Minibinder variants against an Actinomycetes HIT family protein

Target sequence: MPEVVLESSAEQRPDPARSCIFCRPADPEMNTVLARSRRWYARWDNFPAQPGHLKLVPFRHIPSFFDLTSQEMHDLRAIARSARSLLHDRFRPDGYTIGINDGQAAGASITHLHIHIIPRWHGDLPNPRGGIRRLFPHCDDALDQAAAATPDARPAEANSPTDEHR

Starting binder sequence: MNWKKADELFEKQKEAVQKLKEFANGTLTEEELDANVKELEELAEEHGKDPSVKEIAEQVLKPIKYLARLLKEEKEAAQ

The two are predicted to dock like this:
């Protein structure tokens, strides 16, 4: 939301490179760049959903995943592997939620393509089943709820940690 | 990773984002915004002494300081 407010009027908008935070990866106030490939960089998310939440961003200002060139698609593998290696080494996550909000209807607030990588750990949400489908409240019908009630032992306030007897 | 410190940083950033929105729409004073940003700075400095959350502390603080500065500049230009 604040980022959208800062990119306000279209008729008076500065050059996209000046107003788009993703077009200026070298600006240290706006970006913390973690890794680069020929056509992409990885950066921390400014409003992380989880520790280690990062974005993969093409250097070229393009609005959609479907506008990627073949070379950009090929090179995505390199930056994605670098990002995963960094996240594994620093955070040891159990998994990843990876996604793109492509278009305003999907919630994209910035027109420069960015791919989210959000580290996940067992227990980081009480009911993670369904993943991305959880964006939609109506996907929680009685049959899905019955399947979701198959027990993950939800730790309540958790017993106090049992110390290691050694 | 110190999950408690990380969660505190995330919750404080969420509060700072709300204060940025209130400042942008005129329902928060500049003094109140500055006080909230300072609280996040102090939390980030204190928690950032723990190496396991140092990068997270920097990650949550830096965009808030940038946006606060930018919104204040925007308000001055509009007056």
């Amino acid at each position: 939301m604040p980022e959208v407010v800062l990119e306000s009027s279209a008729e008076q908008r500065p050059d996209p490179a000046r107003s788009c935070i993703f077009c200026r990866p070298a600006d240290p106030e706006m970006n913390t760049v973690l890794a680069r490939s020929r056509r992409w960089y990885a950066r921390w998310d400014n409003f992380p959903a989880q520790p280690g939440h990062l974005k993969l961003v093409p250097f070229r200002h393009i609005p959609s995943f479907f506008d990627l060139t073949s070379q950009e698609m090929h090179d995505l593998r390199a930056i994605a592997r670098s990002a995963r290696s960094l996240l594994h080494d620093r955070f040891r996550p159990d998994g990843y939620t990876i996604g793109i909000n492509d278009g305003q209807a999907a919630g994209a607030s910035i027109t420069h393509l960015h791919i989210h990588i959000i580290p996940r750990w067992h227990g980081d949400l009480p009911n993670p089943r369904g993943g991305i489908r959880r964006l939609f409240p109506h996907c929680d019908d009685a049959l899905d709820q019955a399947a979701a009630a198959t027990p993950d032992a939800r730790p309540a306030e958790a017993n106090s940690p049992t110390d290691e007897h050694r | 990773m110190n999950w408690k410190k990380a969660d505190e940083l995330f919750e404080k950033q969420k509060e700072a984002v709300q204060k940025l929105k209130e400042f942008a729409n005129g329902t928060l004073t500049e003094e109140e915004l500055d006080a909230n940003v300072k609280e996040l700075e102090e939390l980030a400095e204190e928690h950032g002494k723990d190496p396991s959350v140092k990068e997270i502390a920097e990650q949550v603080l830096k965009p808030i300081k940038y946006l606060a500065r930018l919104l204040k500049e925007e308000k001055e230009a509009a007056q």

The site centres on a target loop running from Asp45 to His53, together with a second loop at Pro28 to Thr32 and the side chains of Trp44, Arg90, Phe91 and Trp121. The 79-residue binder meets it mainly with helices 1 and 3. All structures and outcomes here are computed, not measured, with each replacement's effect inferred from a predicted complex. Each variant is compared with the working design, initially the starting binder.

1. Q59E+L67Q greatly reduces predicted binding. Binder Gln59 packs against target Trp44 and Pro48 and hydrogen-bonds to the backbone of Asp45 and His53, while binder Leu67 lies against target Leu6 and Phe47. The variant has no reliable pose. Glutamate cannot donate hydrogen bonds as glutamine does, and Gln67 makes a hydrophobic contact polar, so either could be responsible.

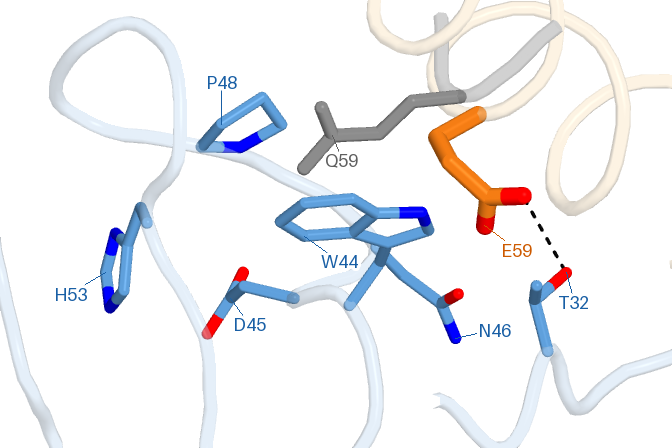
Q59E near target Trp44, Asp45, Pro48 and His53, with the old side chain gray, the new one orange and target residues blue. Only one of the repeated predictions is pictured each time, with dashes for its possible hydrogen bonds; the discussion ignores those that don't recur across predictions.

2. W3F+E76K improves predicted binding and becomes the working design. Binder Phe3 packs on target Pro51 and Trp121, as the tryptophan did, and the pose shifts. Position 76 has no steady target contact before or after. The smaller ring may fit more comfortably, but the contacts do not reveal which replacement helps.

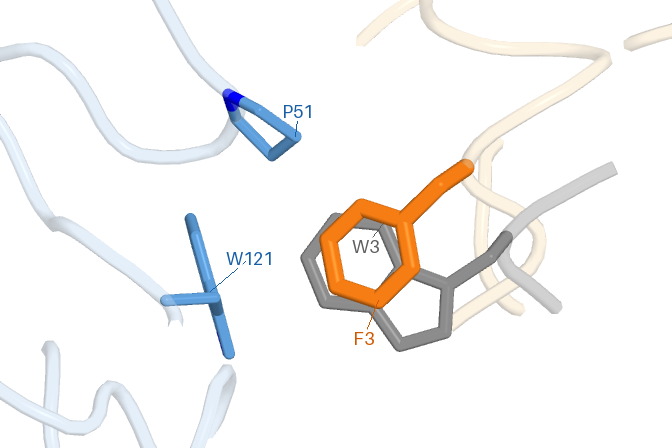
W3F beside target Pro51 and Trp121.

3. With N25D+V60L, predicted binding is sharply reduced. Binder position 25 stays clear of the target, and Leu60 touches target Pro48 just as valine did. The pose moves, perhaps to accommodate the longer leucine, though the contacts alone do not explain the loss.

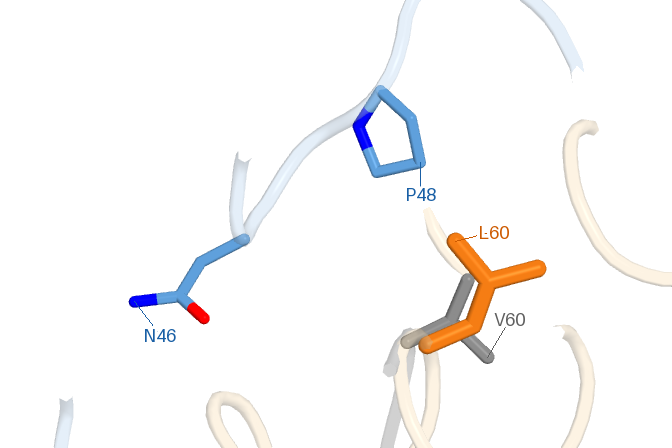
V60L with target Asn46 and Pro48.

4. P63F+I64V also greatly reduces predicted binding. In the working design, binder Pro63 sits against target Met30, Asn46 and Phe47, whereas binder Ile64 only grazes Phe47. No dependable pose emerges for the variant. A phenyl ring may be too large for the proline's place, although trimming Ile64 could also disturb the binder's own packing.

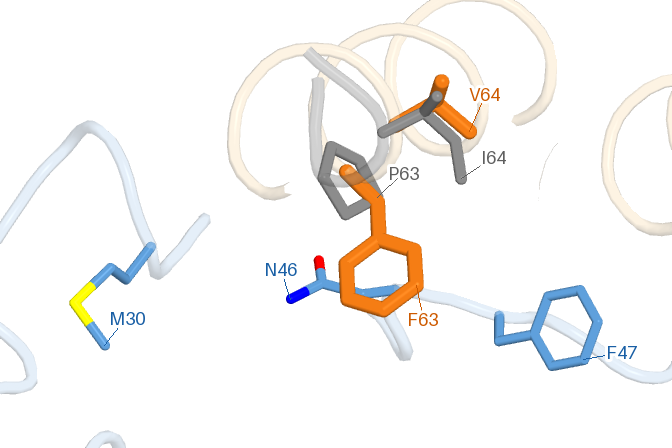
P63F+I64V near target Met30, Asn46 and Phe47.

5. Predicted binding is much reduced by F3K+L71Y. Binder Lys3 makes no steady contact where phenylalanine packed on target Pro51 and Trp121. Binder Tyr71 loses leucine's faint touch on target Leu6, and the pose shifts. A flexible, charged side chain is plausibly a poor substitute for a ring against these two cyclic residues.

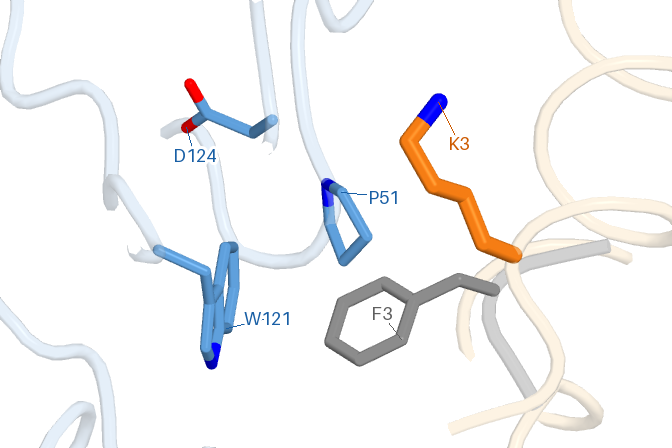
F3K with target Pro51, Trp121 and Asp124.

6. K62T+E74S reduces predicted binding. Binder Lys62 reaches across target Glu29 and hydrogen-bonds to Thr32 and the backbone of Pro28, but the short threonine only brushes Glu29. Binder Ser74 gives up the glutamate's salt bridge to target Arg18, and the pose changes. Both replacements remove polar contacts, so both may contribute.

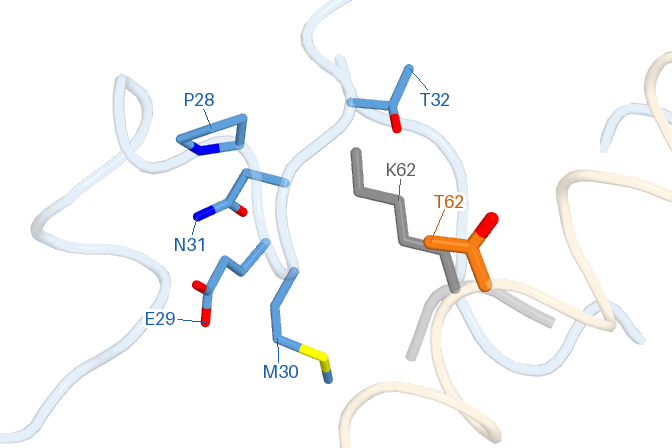
K62T beside the target loop from Pro28 to Thr32.

7. F3K+K62R leaves predicted binding reduced. Binder Arg62 preserves the lysine's contacts with target Pro28, Glu29 and Thr32. Binder Lys3, however, trades packing on target Pro51 and Trp121 for glancing contact with Gln50 and Arg166. As the pose shifts, binder Met1 also leaves target Phe91. This points toward position 3 without clearing the arginine.

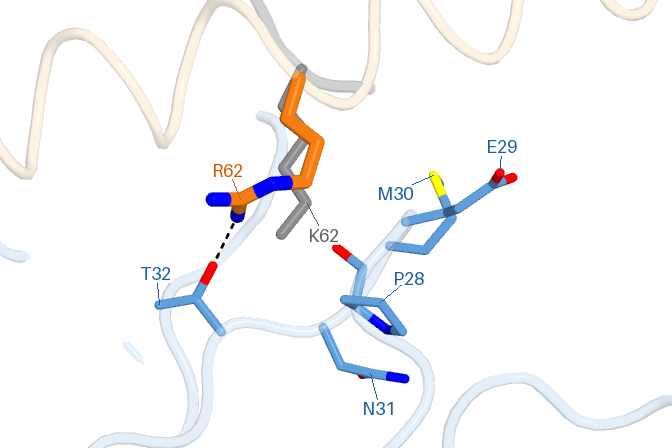
K62R with target Pro28, Glu29 and Thr32.

8. For F10Y+E55R, predicted binding is greatly reduced. Binder Phe10 rests on target Pro48, Gln50 and Pro51, and binder Glu55 forms a salt bridge with target Arg90. The variant cannot be placed with confidence. Arginine at 55 would face a like charge, and the tyrosine hydroxyl may crowd the loop or be buried without a partner.

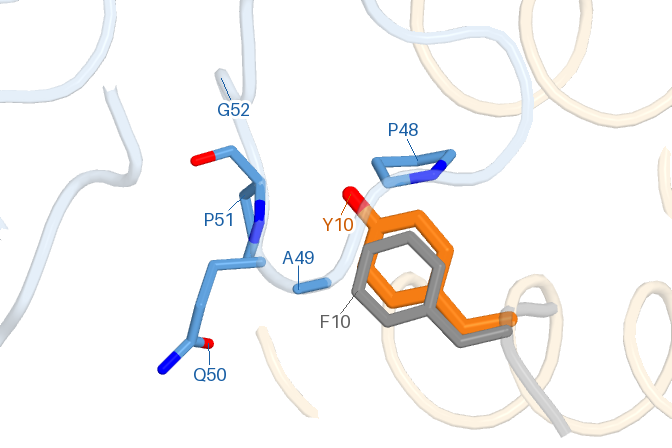
F10Y against target residues Pro48 to Gly52.

9. F3R+K5E reduces predicted binding. Binder Arg3 still packs on target Pro51 and Trp121 and adds a hydrogen bond to Gln50, while position 5 makes no steady contact in either form. The pose shifts, and binder Met1 loses target Phe91. The new bond apparently does not compensate, perhaps because arginine covers this patch less well than a phenyl ring.

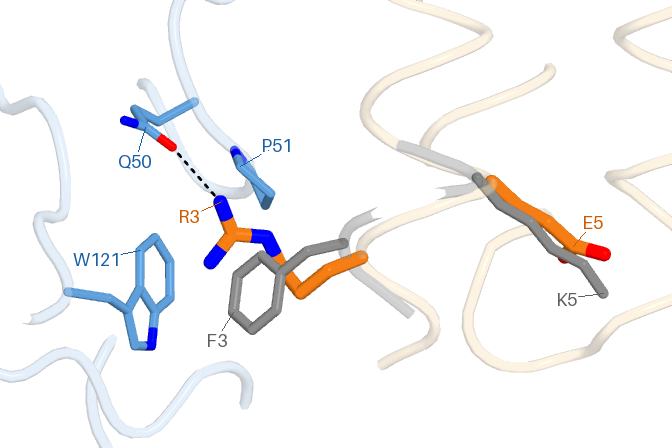
F3R+K5E near target Gln50, Pro51 and Trp121.

10. A large reduction in predicted binding follows F3Y+L71M. Before the change, binder Phe3 packs on target Pro51 and Trp121 and binder Leu71 is only marginally in contact with target Leu6. Afterwards there is no trustworthy pose, which the contacts do not explain. Both variants altering Leu71 fare very poorly, so the added hydroxyl may not be the cause.

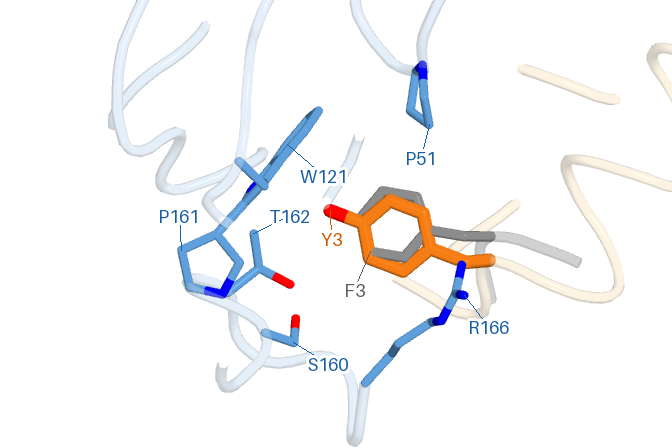
F3Y with target Pro51, Trp121 and Arg166.

11. Q13R+Y66R strongly reduces predicted binding. Binder Arg13 stays on target Phe47, but its backbone hydrogen bond goes to Pro48, where glutamine's went to Asn46. Binder Arg66 keeps tyrosine's contact with target Met30 and loses that with Glu29. In the shifted pose, binder Ile56 gains target Pro48, but binder Phe3, Val60 and Lys62 lose target Pro51, Pro48 and Thr32, respectively. The long arginines may unseat the binder.

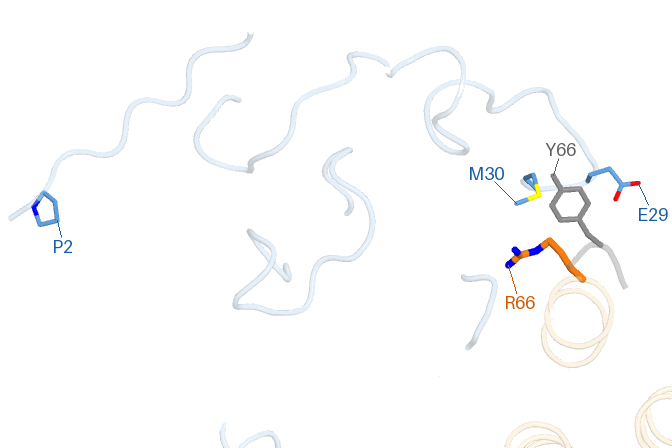
Y66R near target Pro2, Glu29 and Met30.

12. Predicted binding is greatly improved by D7Y+F10L, which becomes the working design. Binder Asp7 had no steady contact, whereas Tyr7 packs on target Gln50 and Pro51 and hydrogen-bonds to Gln50. Binder Leu10 retains phenylalanine's contacts with target Pro48, Gln50 and Pro51. The pose adjusts so that binder Met1, Ala6 and Glu55 gain packing on target Trp121, Pro51 and Arg90, respectively, while binder Phe3 leaves Pro51. The smaller leucine may make room for the tyrosine one helical turn away, but neither is tested alone.

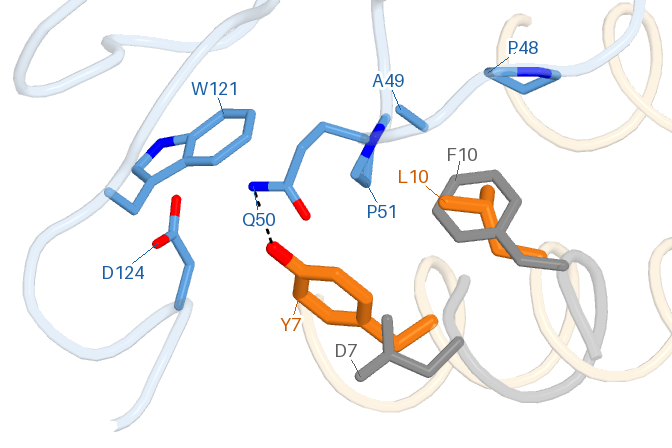
D7Y+F10L with target Pro48, Gln50, Pro51 and Trp121.

13. Y7S+Y66K greatly reduces predicted binding. Binder Ser7 loses the tyrosine's contacts with target Gln50 and Pro51, presumably because it is too short. Binder Lys66 still packs on target Glu29 and Met30 and adds a salt bridge to Glu29. However, binder Lys62 loses its packing on that glutamate and its bond to the target's Asn31 backbone, so the two lysines may compete.

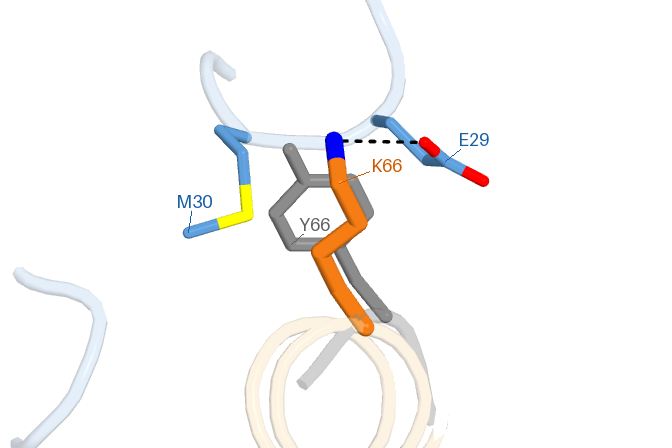
Y66K beside target Glu29 and Met30.

14. With L10Y+L67W, predicted binding is markedly reduced. Binder Tyr10 touches the same target residues as leucine (Pro48, Gln50 and Pro51), but binder Trp67 contacts target Pro2 where leucine met Phe47. The pose shifts: binder Phe3 regains target Pro51 and binder Glu55 hydrogen-bonds to target Trp44, yet the packing gained by binder Met1, Ala6 and Glu55 in variant 12 disappears. The added bulk may prevent a close fit.

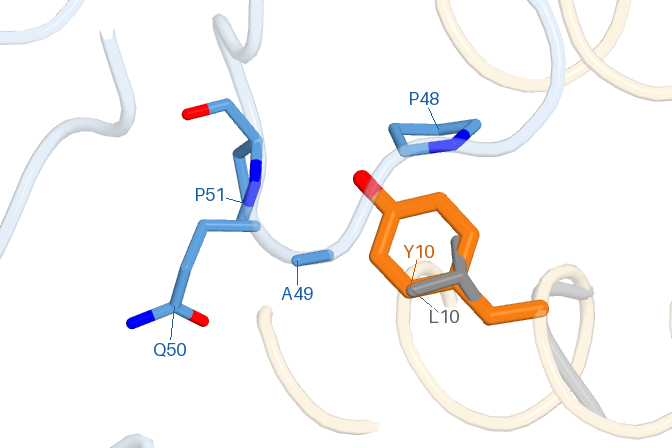
L10Y near target Pro48, Gln50 and Pro51, with the old binder laid onto the new pose.

15. Q13I+P63L greatly reduces predicted binding. Binder Gln13 and Pro63 both contact target Asn46 and Phe47, the glutamine through a hydrogen bond to the Asn46 backbone. The variant's placement is uncertain. Isoleucine's side chain cannot make that bond, and leucine may protrude too far where proline sits compactly.

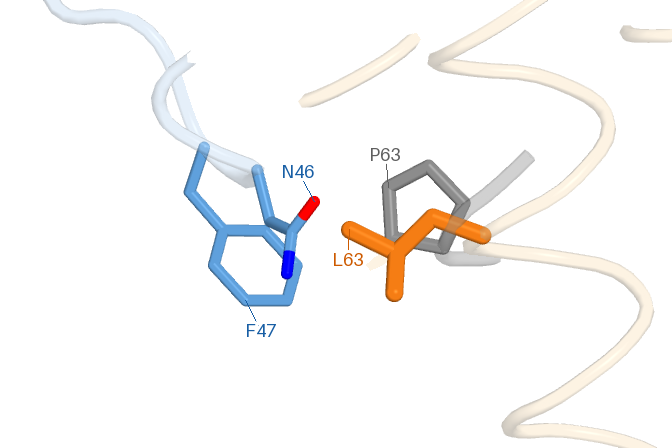
P63L near target Asn46 and Phe47, with the variant laid onto the earlier design's pose.

16. Predicted binding is reduced with S52N+Y66E. Binder position 52 only skims target Phe91 as either residue. Binder Glu66 loses tyrosine's packing on target Met30 and stays against Glu29, bringing two acids together. Binder Lys62 also loses its bond to the target's Asn31 backbone. Position 66 therefore seems the likelier cause.

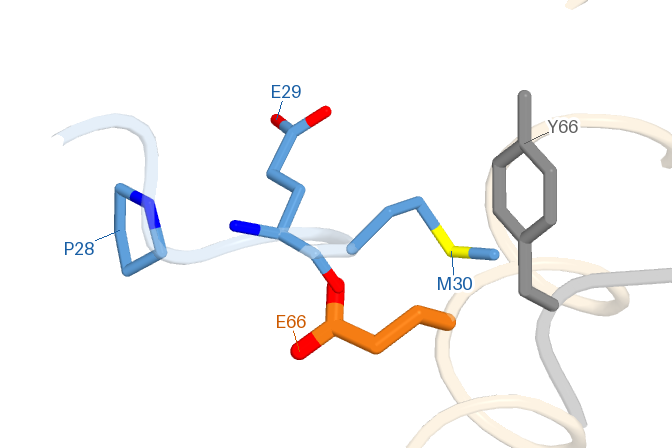
Y66E with target Pro28, Glu29 and Met30.

17. A6I+E55D brings a large reduction in predicted binding. Binder Asp55 keeps the salt bridge to target Arg90 but lacks glutamate's packing on Trp44 and Arg90. Binder Ile6 touches target Pro51 as alanine did. Although binder Phe3 regains Pro51, binder Met1 and Leu10 lose it, and Met1 also leaves target Trp121. Isoleucine may prop helix 1 away from the loop, and aspartate may be too short to pack.

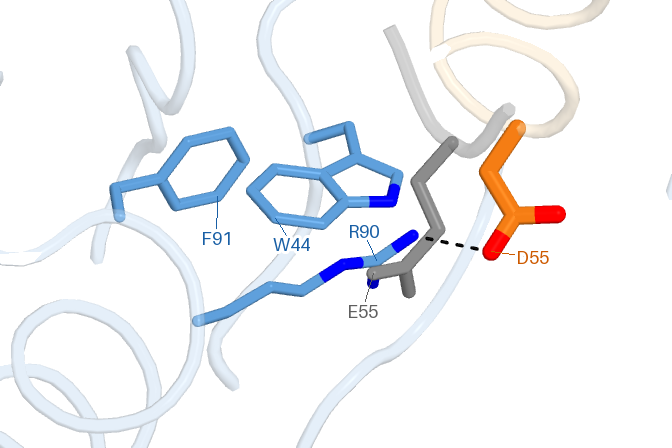
E55D beside target Trp44, Arg90 and Phe91.

18. Q13R+P63A sharply reduces predicted binding. Binder Arg13 again stays on target Phe47 and bonds to the backbone of Pro48 in place of Asn46. Binder Ala63 keeps target Phe47 but loses Asn46. In the altered pose, binder Glu55, Ile56 and Lys62 gain contacts with target Trp44, Pro48 and Glu29, while binder Met1, Ala6 and Leu10 lose target Trp121, Pro51 and Pro48, each respectively. Releasing Asn46 from both sides may loosen the fit.

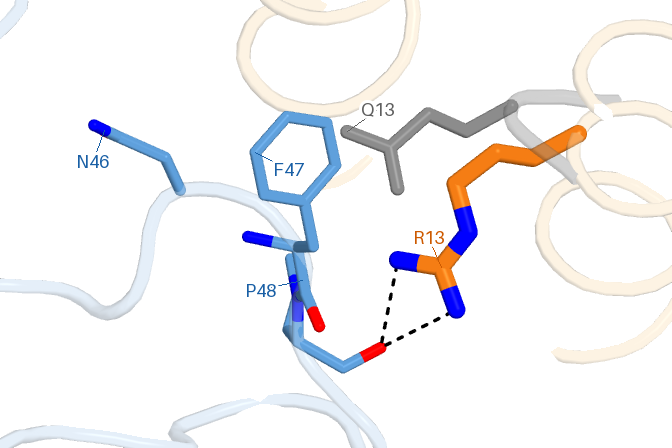
Q13R near target Asn46, Phe47 and Pro48.

The best design overall is variant 12, which carries W3F+D7Y+F10L+E76K. Its predicted binding is greatly improved over the starting binder, and its interface is modelled with confidence.

Final binder sequence: MNFKKAYELLEKQKEAVQKLKEFANGTLTEEELDANVKELEELAEEHGKDPSVKEIAEQVLKPIKYLARLLKEEKKAAQ

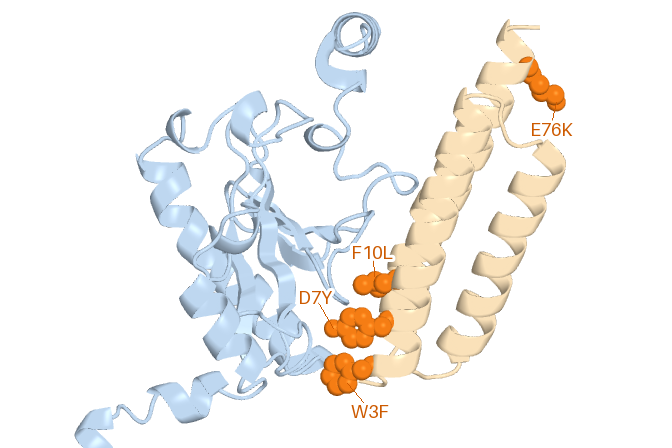
The whole final complex, with the target pale blue, the binder pale orange and side chains that differ from the start as orange spheres.

The predictions favor a closely fitted, mostly nonpolar surface around the target's Phe47 to Pro51 stretch. Because replacements come in pairs, individual preferences remain inferences. On binder helix 1, the favored arrangement is phenylalanine at 3 against target Trp121, a small residue at 6 against Pro51, tyrosine at 7 to pack and bond with Gln50, and leucine at 10 across Pro48 to Pro51. Binder Met1, Val17, Ile56, Val60, Pro63 and Leu67 complete the nonpolar surface.

The favored polar contacts depend on reach and bonding geometry. Binder Gln13 and Gln59 hydrogen-bond to the target backbone, and binder Glu55 both pairs with and packs on target Arg90. At the target's Pro28 to Thr32 loop, the predictions favor a long basic residue at binder position 62 and tyrosine at 66, with binder Arg69 forming a salt bridge to target Glu29.

The predictions argue against extra bulk at binder positions 6, 60, 63 and 67, tyrosine at 10, charged residues at 3, 13, 59 and 66, and shorter side chains at 7, 55 and 62. A new hydrogen bond or salt bridge is not expected to help if it costs the surrounding packing.